# Tuning a helical minibinder against a MATH domain

The surface this binder covers, on a MATH domain-containing protein from *Panagrolaimus davidi*, has two main parts. One is a helical stretch bearing leucines and a tyrosine. The other is a set of strands where a tryptophan and several aliphatic side chains lie among charged residues. The binder has 81 residues and four helices.

Target sequence: MNPPLKAIFSDFTPSQFLLRSYTDLSWDNRIVITNEQLYERGVDHSFKISTRASTVDPQTWNWTLKFTIASTVPNSHDQLKLNLASDDIDHSRSVEYLISVVGERKILRQVWGMKNFTKTRYHTDLDLQSKINVNELFSENSPLLVHGCLHLQLNLRPIL

Starting binder: SREEEFERFIAAFVRAIREGVPADDLRRVLDEFLARHLPPDQREMFLERFDEIVARLSPEEAARQAERILGWAFFFAIQSQ

Predicted structure:
């Protein structure tokens, strides 16, 4: 016999360490892809990002984020790439990430994921194209742009 | 505090998922909780993610992902105040 939902919620003592991992170690970065950059096909637009590695160690982790609108073959559709590289990686690093496409007064799209980085696999695509249609992005009066610019907010949370 | 409120909710919500509470009930409870802490647009995005999770994942996997949803929701909640 399952207890009522109210009783379930009243009988619990939670762990406090989970939420501090979101506030103490999470780091957010706002990235603006300008209208000019959006139309530079095949060009990598790089942004430097820093995050904390630990709540007790002042060490930071450095990252390079690359935005590219690429066409892989003649007559193919454009591809949107958002690649994250772990700079100067010396040990395996795992991160949970959240990418938000930010409008003027609201969040328009979100991509959620987790990635593991090693010295040999130190960069990966963050799958932004899973939630953003390239044709929608380049449409007249695109709903994803603010004054012609794409605004992204990247949150990274180290795991382990 | 808000942190304590989130901690209690997360633990109970994750338990409810693992115990097989119907998705519609879970969604209603989540919606009510998020409405107290987040603007409507952010609340809607977290609910959408929750709907994706329960449609595709086992209860154990859904519980782990719901915990992460609520962790991020907490992060956004403290920034909105």
């Amino acid at each position: 016999m399952n207890p009522p939902l109210k009783a379930i919620f009243s009988d619990f003592t939670p762990s406090q360490f989970l939420l501090r991992s979101y506030t103490d170690l999470s780091w957010d970065n706002r990235i603006v892809i300008t209208n000019e950059q959006l139309y530079e096909r095949g060009v990598d637009h790089s942004f430097k990002i820093s995050t904390r590695a630990s709540t007790v160690d002042p060490q930071t982790w450095n990252w390079t984020l690359k935005f590219t609108i690429a066409s892989t073959v003649p007559n193919s559709h454009d591809q949107l790439k958002l690649n994250l590289a772990s700079d100067d990686i010396d040990h395996s690093r795992s991160v949970e990430y959240l990418i938000s496409v930010v409008g003027e007064r609201k969040i328009l799209r979100q991509v959620w994921g987790m990635k593991n980085f090693t010295k040999t696999r130190y960069h990966t695509d963050l799958d932004l194209q899973s939630k953003i249609n390239v044709n929608e992005l380049f449409s007249e009066n695109s709903p994803l742009l603010v004054h012609g610019c794409l605004h992204l907010q990247l949150n990274l949370r180290p795991i382990l | 505090s808000r942190e304590e409120e989130f901690e209690r909710f997360i633990a109970a919500f994750v338990r409810a998922i693992r115990e097989g509470v119907p998705a519609d009930d879970l969604r209603r409870v989540l919606d009510e909780f998020l409405a107290r802490h987040l603007p409507p647009d952010q609340r809607e995005m977290f609910l959408e993610r929750f709907d994706e999770i329960v449609a595709r994942l086992s209860p154990e996997e859904a519980a782990r992902q719901a915990e992460r949803i609520l962790g991020w929701a907490f992060f956004f909640a403290i920034q909105s105040q």

All structures and effects on binding described here are computed, not measured. Each design is made from, and compared with, the best one so far, called the reference.

## 1. Asp41→Glu and Gly71→Ser

With Asp41→Glu in helix 3 and Gly71→Ser in helix 4, predicted affinity falls sharply. In the reference, Asp41 rests against target Lys106 and hydrogen-bonds to the backbone of target Ile107, while Gly71 grazes target Leu19 and Tyr22. The mutant cannot be placed reliably. A longer acid may miss the hydrogen bond, or serine may crowd a close approach. Neither mutation is kept.

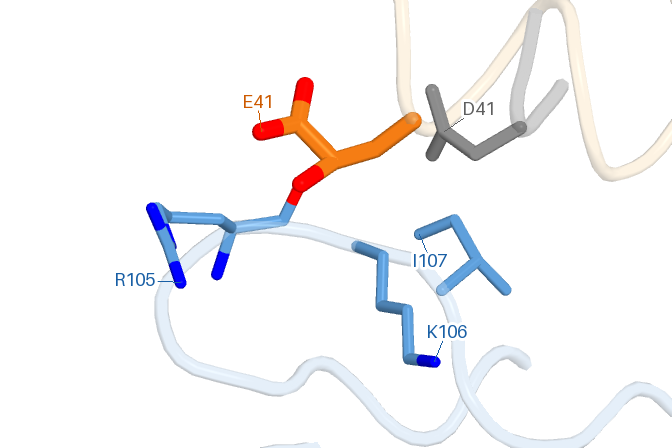
Asp41→Glu near target Arg105, Lys106 and Ile107, with the old side chain gray, the new one orange and target residues blue. These views use one predicted model apiece and draw its polar contacts as dashes; the text counts only contacts that most of the models share.

## 2. Met45→Ile

Met45→Ile in helix 3 leaves predicted affinity about level. Methionine lies along target residues Ile107 to Gln110, whereas the shorter isoleucine reaches only Ile107 and Gln110. Binder Ile78 also loses touch with target Thr23. These losses carry no evident cost, and the reference stands.

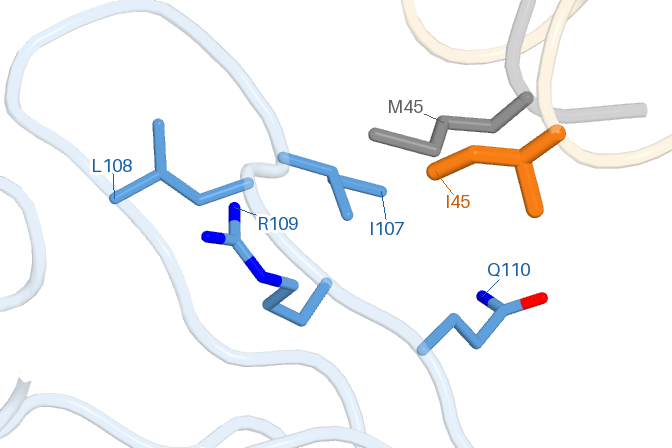
Met45→Ile beside target Ile107, Leu108, Arg109 and Gln110.

## 3. Glu7→Ala and Arg68→His

Together, Glu7→Ala in helix 1 and Arg68→His in helix 4 are expected to enhance affinity. Position 7 trades contact with target Gln16 and Leu19 for Ser15. Arg68 forms a salt bridge with target Glu96 but sits near the like charge of target Arg157. His68 preserves the packing against target Glu96 and Met114 and hydrogen-bonds to target Tyr22 and Glu96.

A largely neutral histidine plausibly satisfies this polar site with less repulsion, although the two mutations are not tested separately. Both enter the reference.

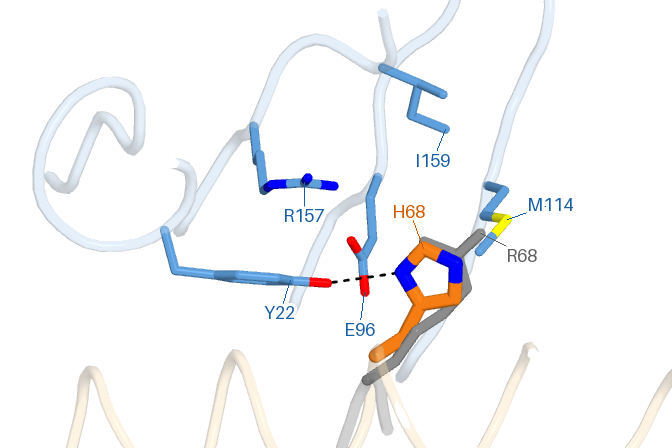
Arg68→His among target Tyr22, Glu96, Met114 and Arg157.

## 4. Asp41→Gly and Glu52→Arg

The helix 3 pair Asp41→Gly and Glu52→Arg comes out behind in the prediction. Neither new residue holds a lasting contact with the target. Position 41 gives up target Lys106 and the Ile107 backbone, and binder Glu52 and Glu48 both lose their salt bridges to target Lys131. An arginine facing that lysine may repel it. The pair is dropped.

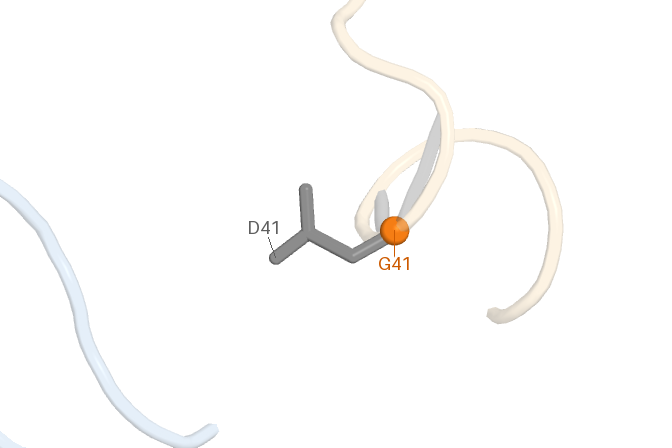
Asp41→Gly, with the old binder laid onto the new pose and no target residue close enough to draw.

## 5. Glu67→Leu and Phe74→Pro

Glu67→Leu and Phe74→Pro, both in helix 4, are expected to reduce affinity greatly. In the reference, Glu67 meets target Leu18, and Phe74 covers target Leu19 and Thr23. No dependable complex emerges for the mutant. Proline is a likely culprit because it removes an aromatic surface and interrupts helical hydrogen bonding, but leucine may contribute. Both are discarded.

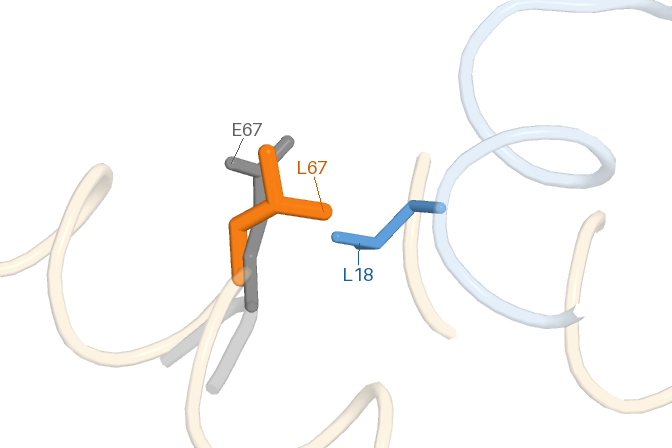
Glu67→Leu near target Leu18, with the variant laid onto the earlier design's pose.

## 6. Met45→Leu

Predicted affinity rises with Met45→Leu. Leucine touches target Ile107, Arg109 and Gln110, just as methionine does in the current reference, so local contacts do not explain the gain. Elsewhere, binder Phe75 picks up target Thr23. Being less flexible, leucine may pay a smaller entropic price to settle against the strand. It is carried forward.

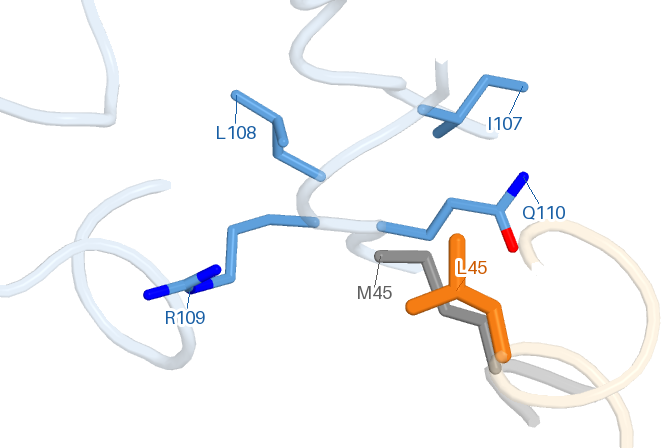
Met45→Leu against target residues Ile107 to Gln110.

## 7. Leu45→Ile

Leu45→Ile is expected to reduce affinity. Isoleucine retains target Ile107 and Gln110 but loses Arg109, and binder Phe75 parts from target Thr23. The two side chains are isomers, which suggests that shape matters: branching next to the backbone may put the bulk in a less useful place. Leu45 stays.

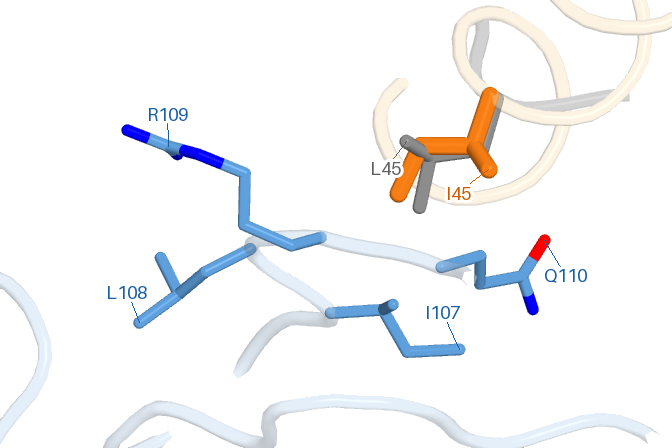
Leu45→Ile alongside target residues Ile107 to Gln110.

## 8. Leu45→Asn

With Leu45→Asn, predicted affinity falls. Asparagine keeps only target Gln110, letting go of Ile107 and Arg109. It resembles leucine in outline, but its polar amide is probably a poor partner for the hydrocarbon portions of those residues. The reference is unchanged.

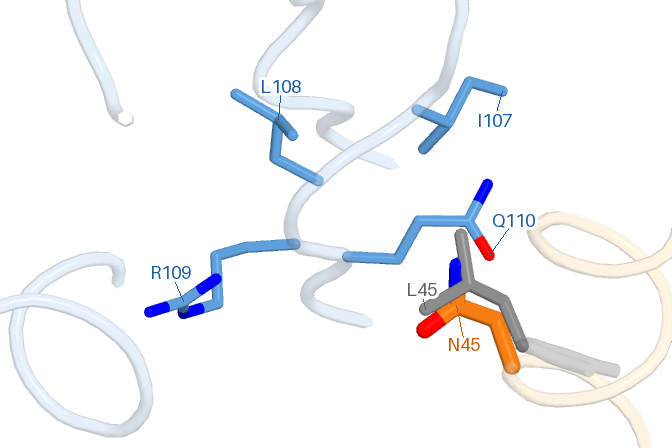
Leu45→Asn facing target residues Ile107 to Gln110.

## 9. Leu45→Tyr and Phe76→Tyr

Combining Leu45→Tyr with Phe76→Tyr in helix 4 puts the design far behind in the prediction. In the reference, Leu45 lies on target Ile107, Arg109 and Gln110, and Phe76 on target Leu98. The mutant's placement is too uncertain to interpret. Excess bulk at 45 or a buried hydroxyl at 76 could be responsible, and neither is retained.

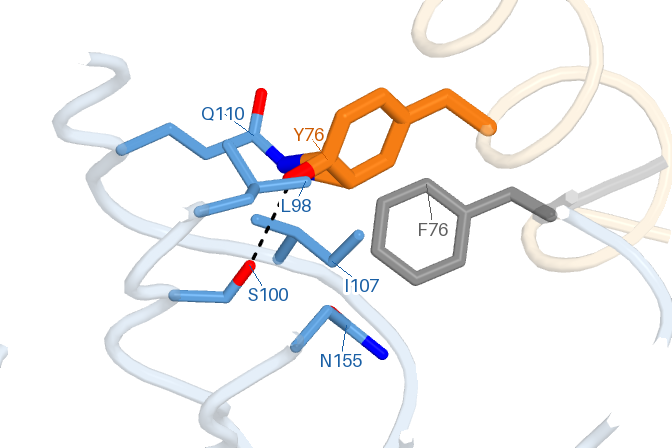
Phe76→Tyr near target Leu98, Ser100, Ile107, Gln110 and Asn155.

## 10. Phe75→Leu

Phe75→Leu in helix 4 comes out ahead in the prediction. Phenylalanine presses on target Thr23, Ser26 and Asp28, while leucine only brushes target Tyr22, Thr23 and Asn155. Lighter contact does not itself explain a gain. One possibility is that a large nonpolar ring suits this polar patch poorly. Leu75 joins the reference.

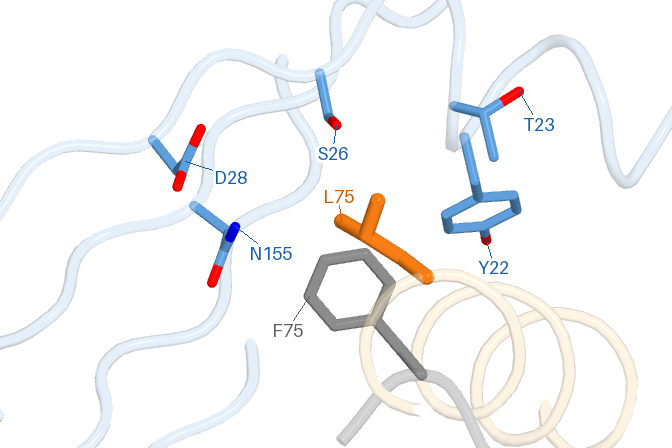
Phe75→Leu among target Tyr22, Thr23, Ser26, Asp28 and Asn155.

## 11. Ile69→Val

Ile69→Val in helix 4 makes little difference to predicted affinity. Both side chains lean on target Trp112, so isoleucine's extra carbon appears dispensable. The reference keeps Ile69.

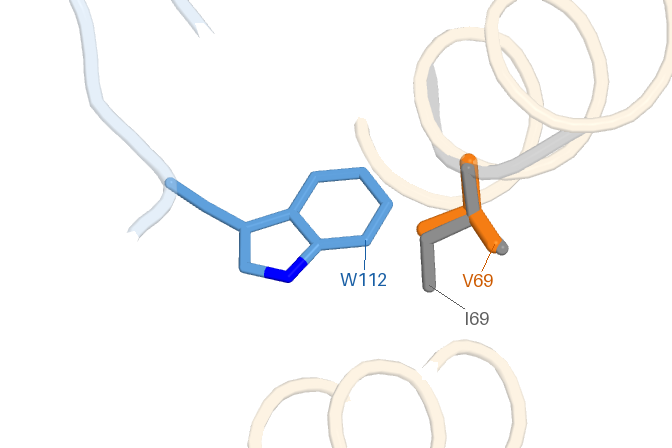
Ile69→Val beside target Trp112.

## 12. Glu19→Val and Asp41→Leu

Predicted affinity falls steeply when Glu19→Val in helix 1 accompanies Asp41→Leu. Binder position 19 has no persistent target contact before or after. Leu41 still meets target Lys106, but the hydrogen bond to the target Ile107 backbone disappears, as suits a side chain with no polar atoms. That loss is a plausible cause, although valine could also unsettle helix 1. Neither mutation is adopted.

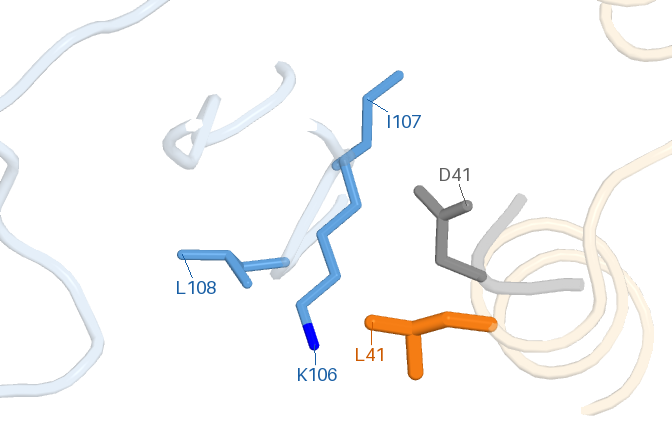
Asp41→Leu near target Lys106, Ile107 and Leu108.

## 13. Ala11→Leu and Ile69→Val

Ala11→Leu in helix 1, paired with Ile69→Val, finishes roughly even in the prediction. Ala11 has no stable target contact, and leucine merely skims target Ser15. Val69 again preserves contact with target Trp112. The larger residue at 11 seems to find little surface to bury, and the reference stands.

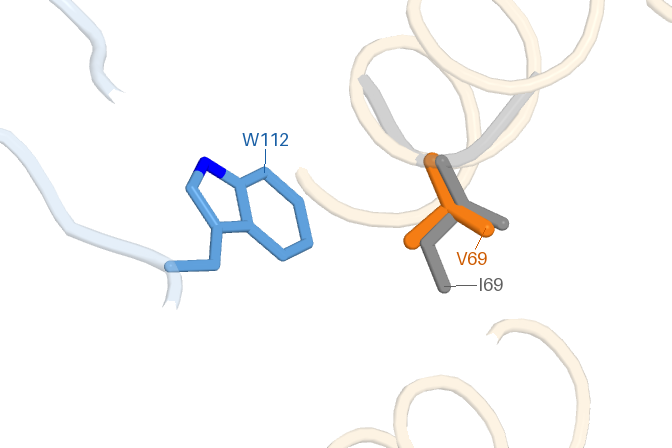
Ile69→Val in the double mutant, with target Trp112.

## 14. Gly20→Ala and Leu70→Glu

Gly20→Ala in a binder loop and Leu70→Glu in helix 4 are expected to reduce affinity severely. In the reference, Gly20 makes no lasting target contact and Leu70 only grazes target Leu19. The mutant yields no trustworthy complex, so contacts explain little. A charge at 70 may disturb the binder's own packing, or the loop may need glycine's flexibility. Both mutations are set aside.

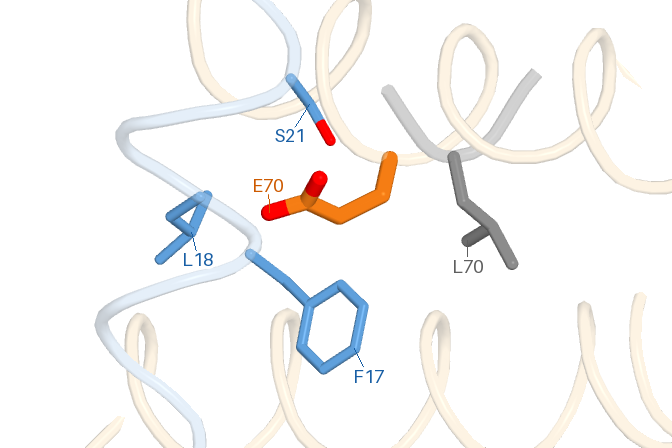
Leu70→Glu near target Phe17, Leu18 and Ser21.

## 15. Phe74→Tyr

Predicted affinity holds about steady with Phe74→Tyr. Either ring covers target Leu19 and Thr23, suggesting that the hydroxyl is tolerated but adds little. Phe74 remains.

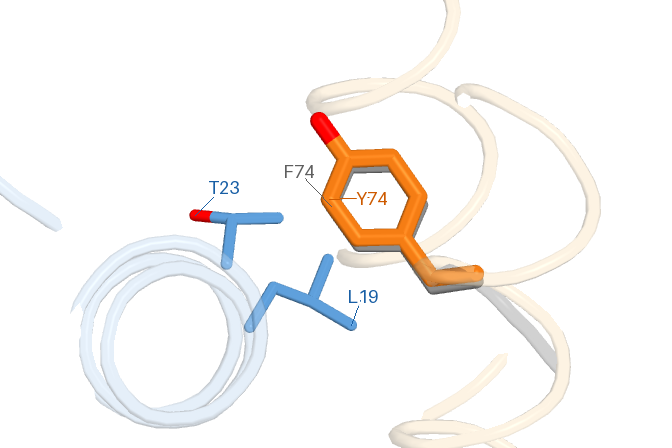
Phe74→Tyr against target Leu19 and Thr23.

## What the target asks of a binder

Design 10 is the best overall, far ahead of the start in the prediction. It carries Glu7→Ala, Met45→Leu, Arg68→His and Phe75→Leu.

Final binder: SREEEFARFIAAFVRAIREGVPADDLRRVLDEFLARHLPPDQRELFLERFDEIVARLSPEEAARQAEHILGWAFLFAIQSQ

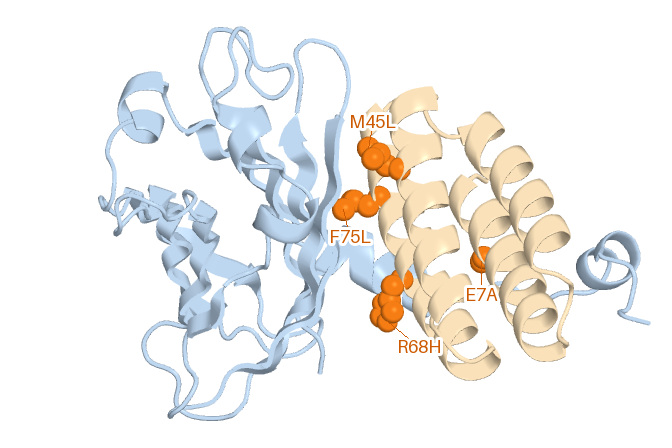
The final complex, with the target pale blue, the binder pale orange and side chains that differ from the start as orange spheres.

On binder helix 3, the predictions favor leucine at 45 over methionine, isoleucine or asparagine. They also favor keeping Asp41 at the target Ile107 backbone and acids at 48 and 52 facing target Lys131, although this evidence comes from paired mutations.

On helix 4, they favor histidine at 68 beside target Tyr22 and Glu96, tested together with alanine at 7 in helix 1. Leucine is preferred to phenylalanine at 75, and either phenylalanine or tyrosine serves at 74. Isoleucine or valine at 69 meets target Trp112, and Phe76 covers target Leu98 and Ile107. Binder Trp72 spans the target's helical stretch and strands and hydrogen-bonds to target Glu96, so it looks central, though it is never mutated.

The predictions argue against replacing Asp41, and against designs containing serine at 71, proline at 74, glutamate at 70, or tyrosines at both 45 and 76. Each of these warnings rests on double mutants, so the individual causes remain inferences.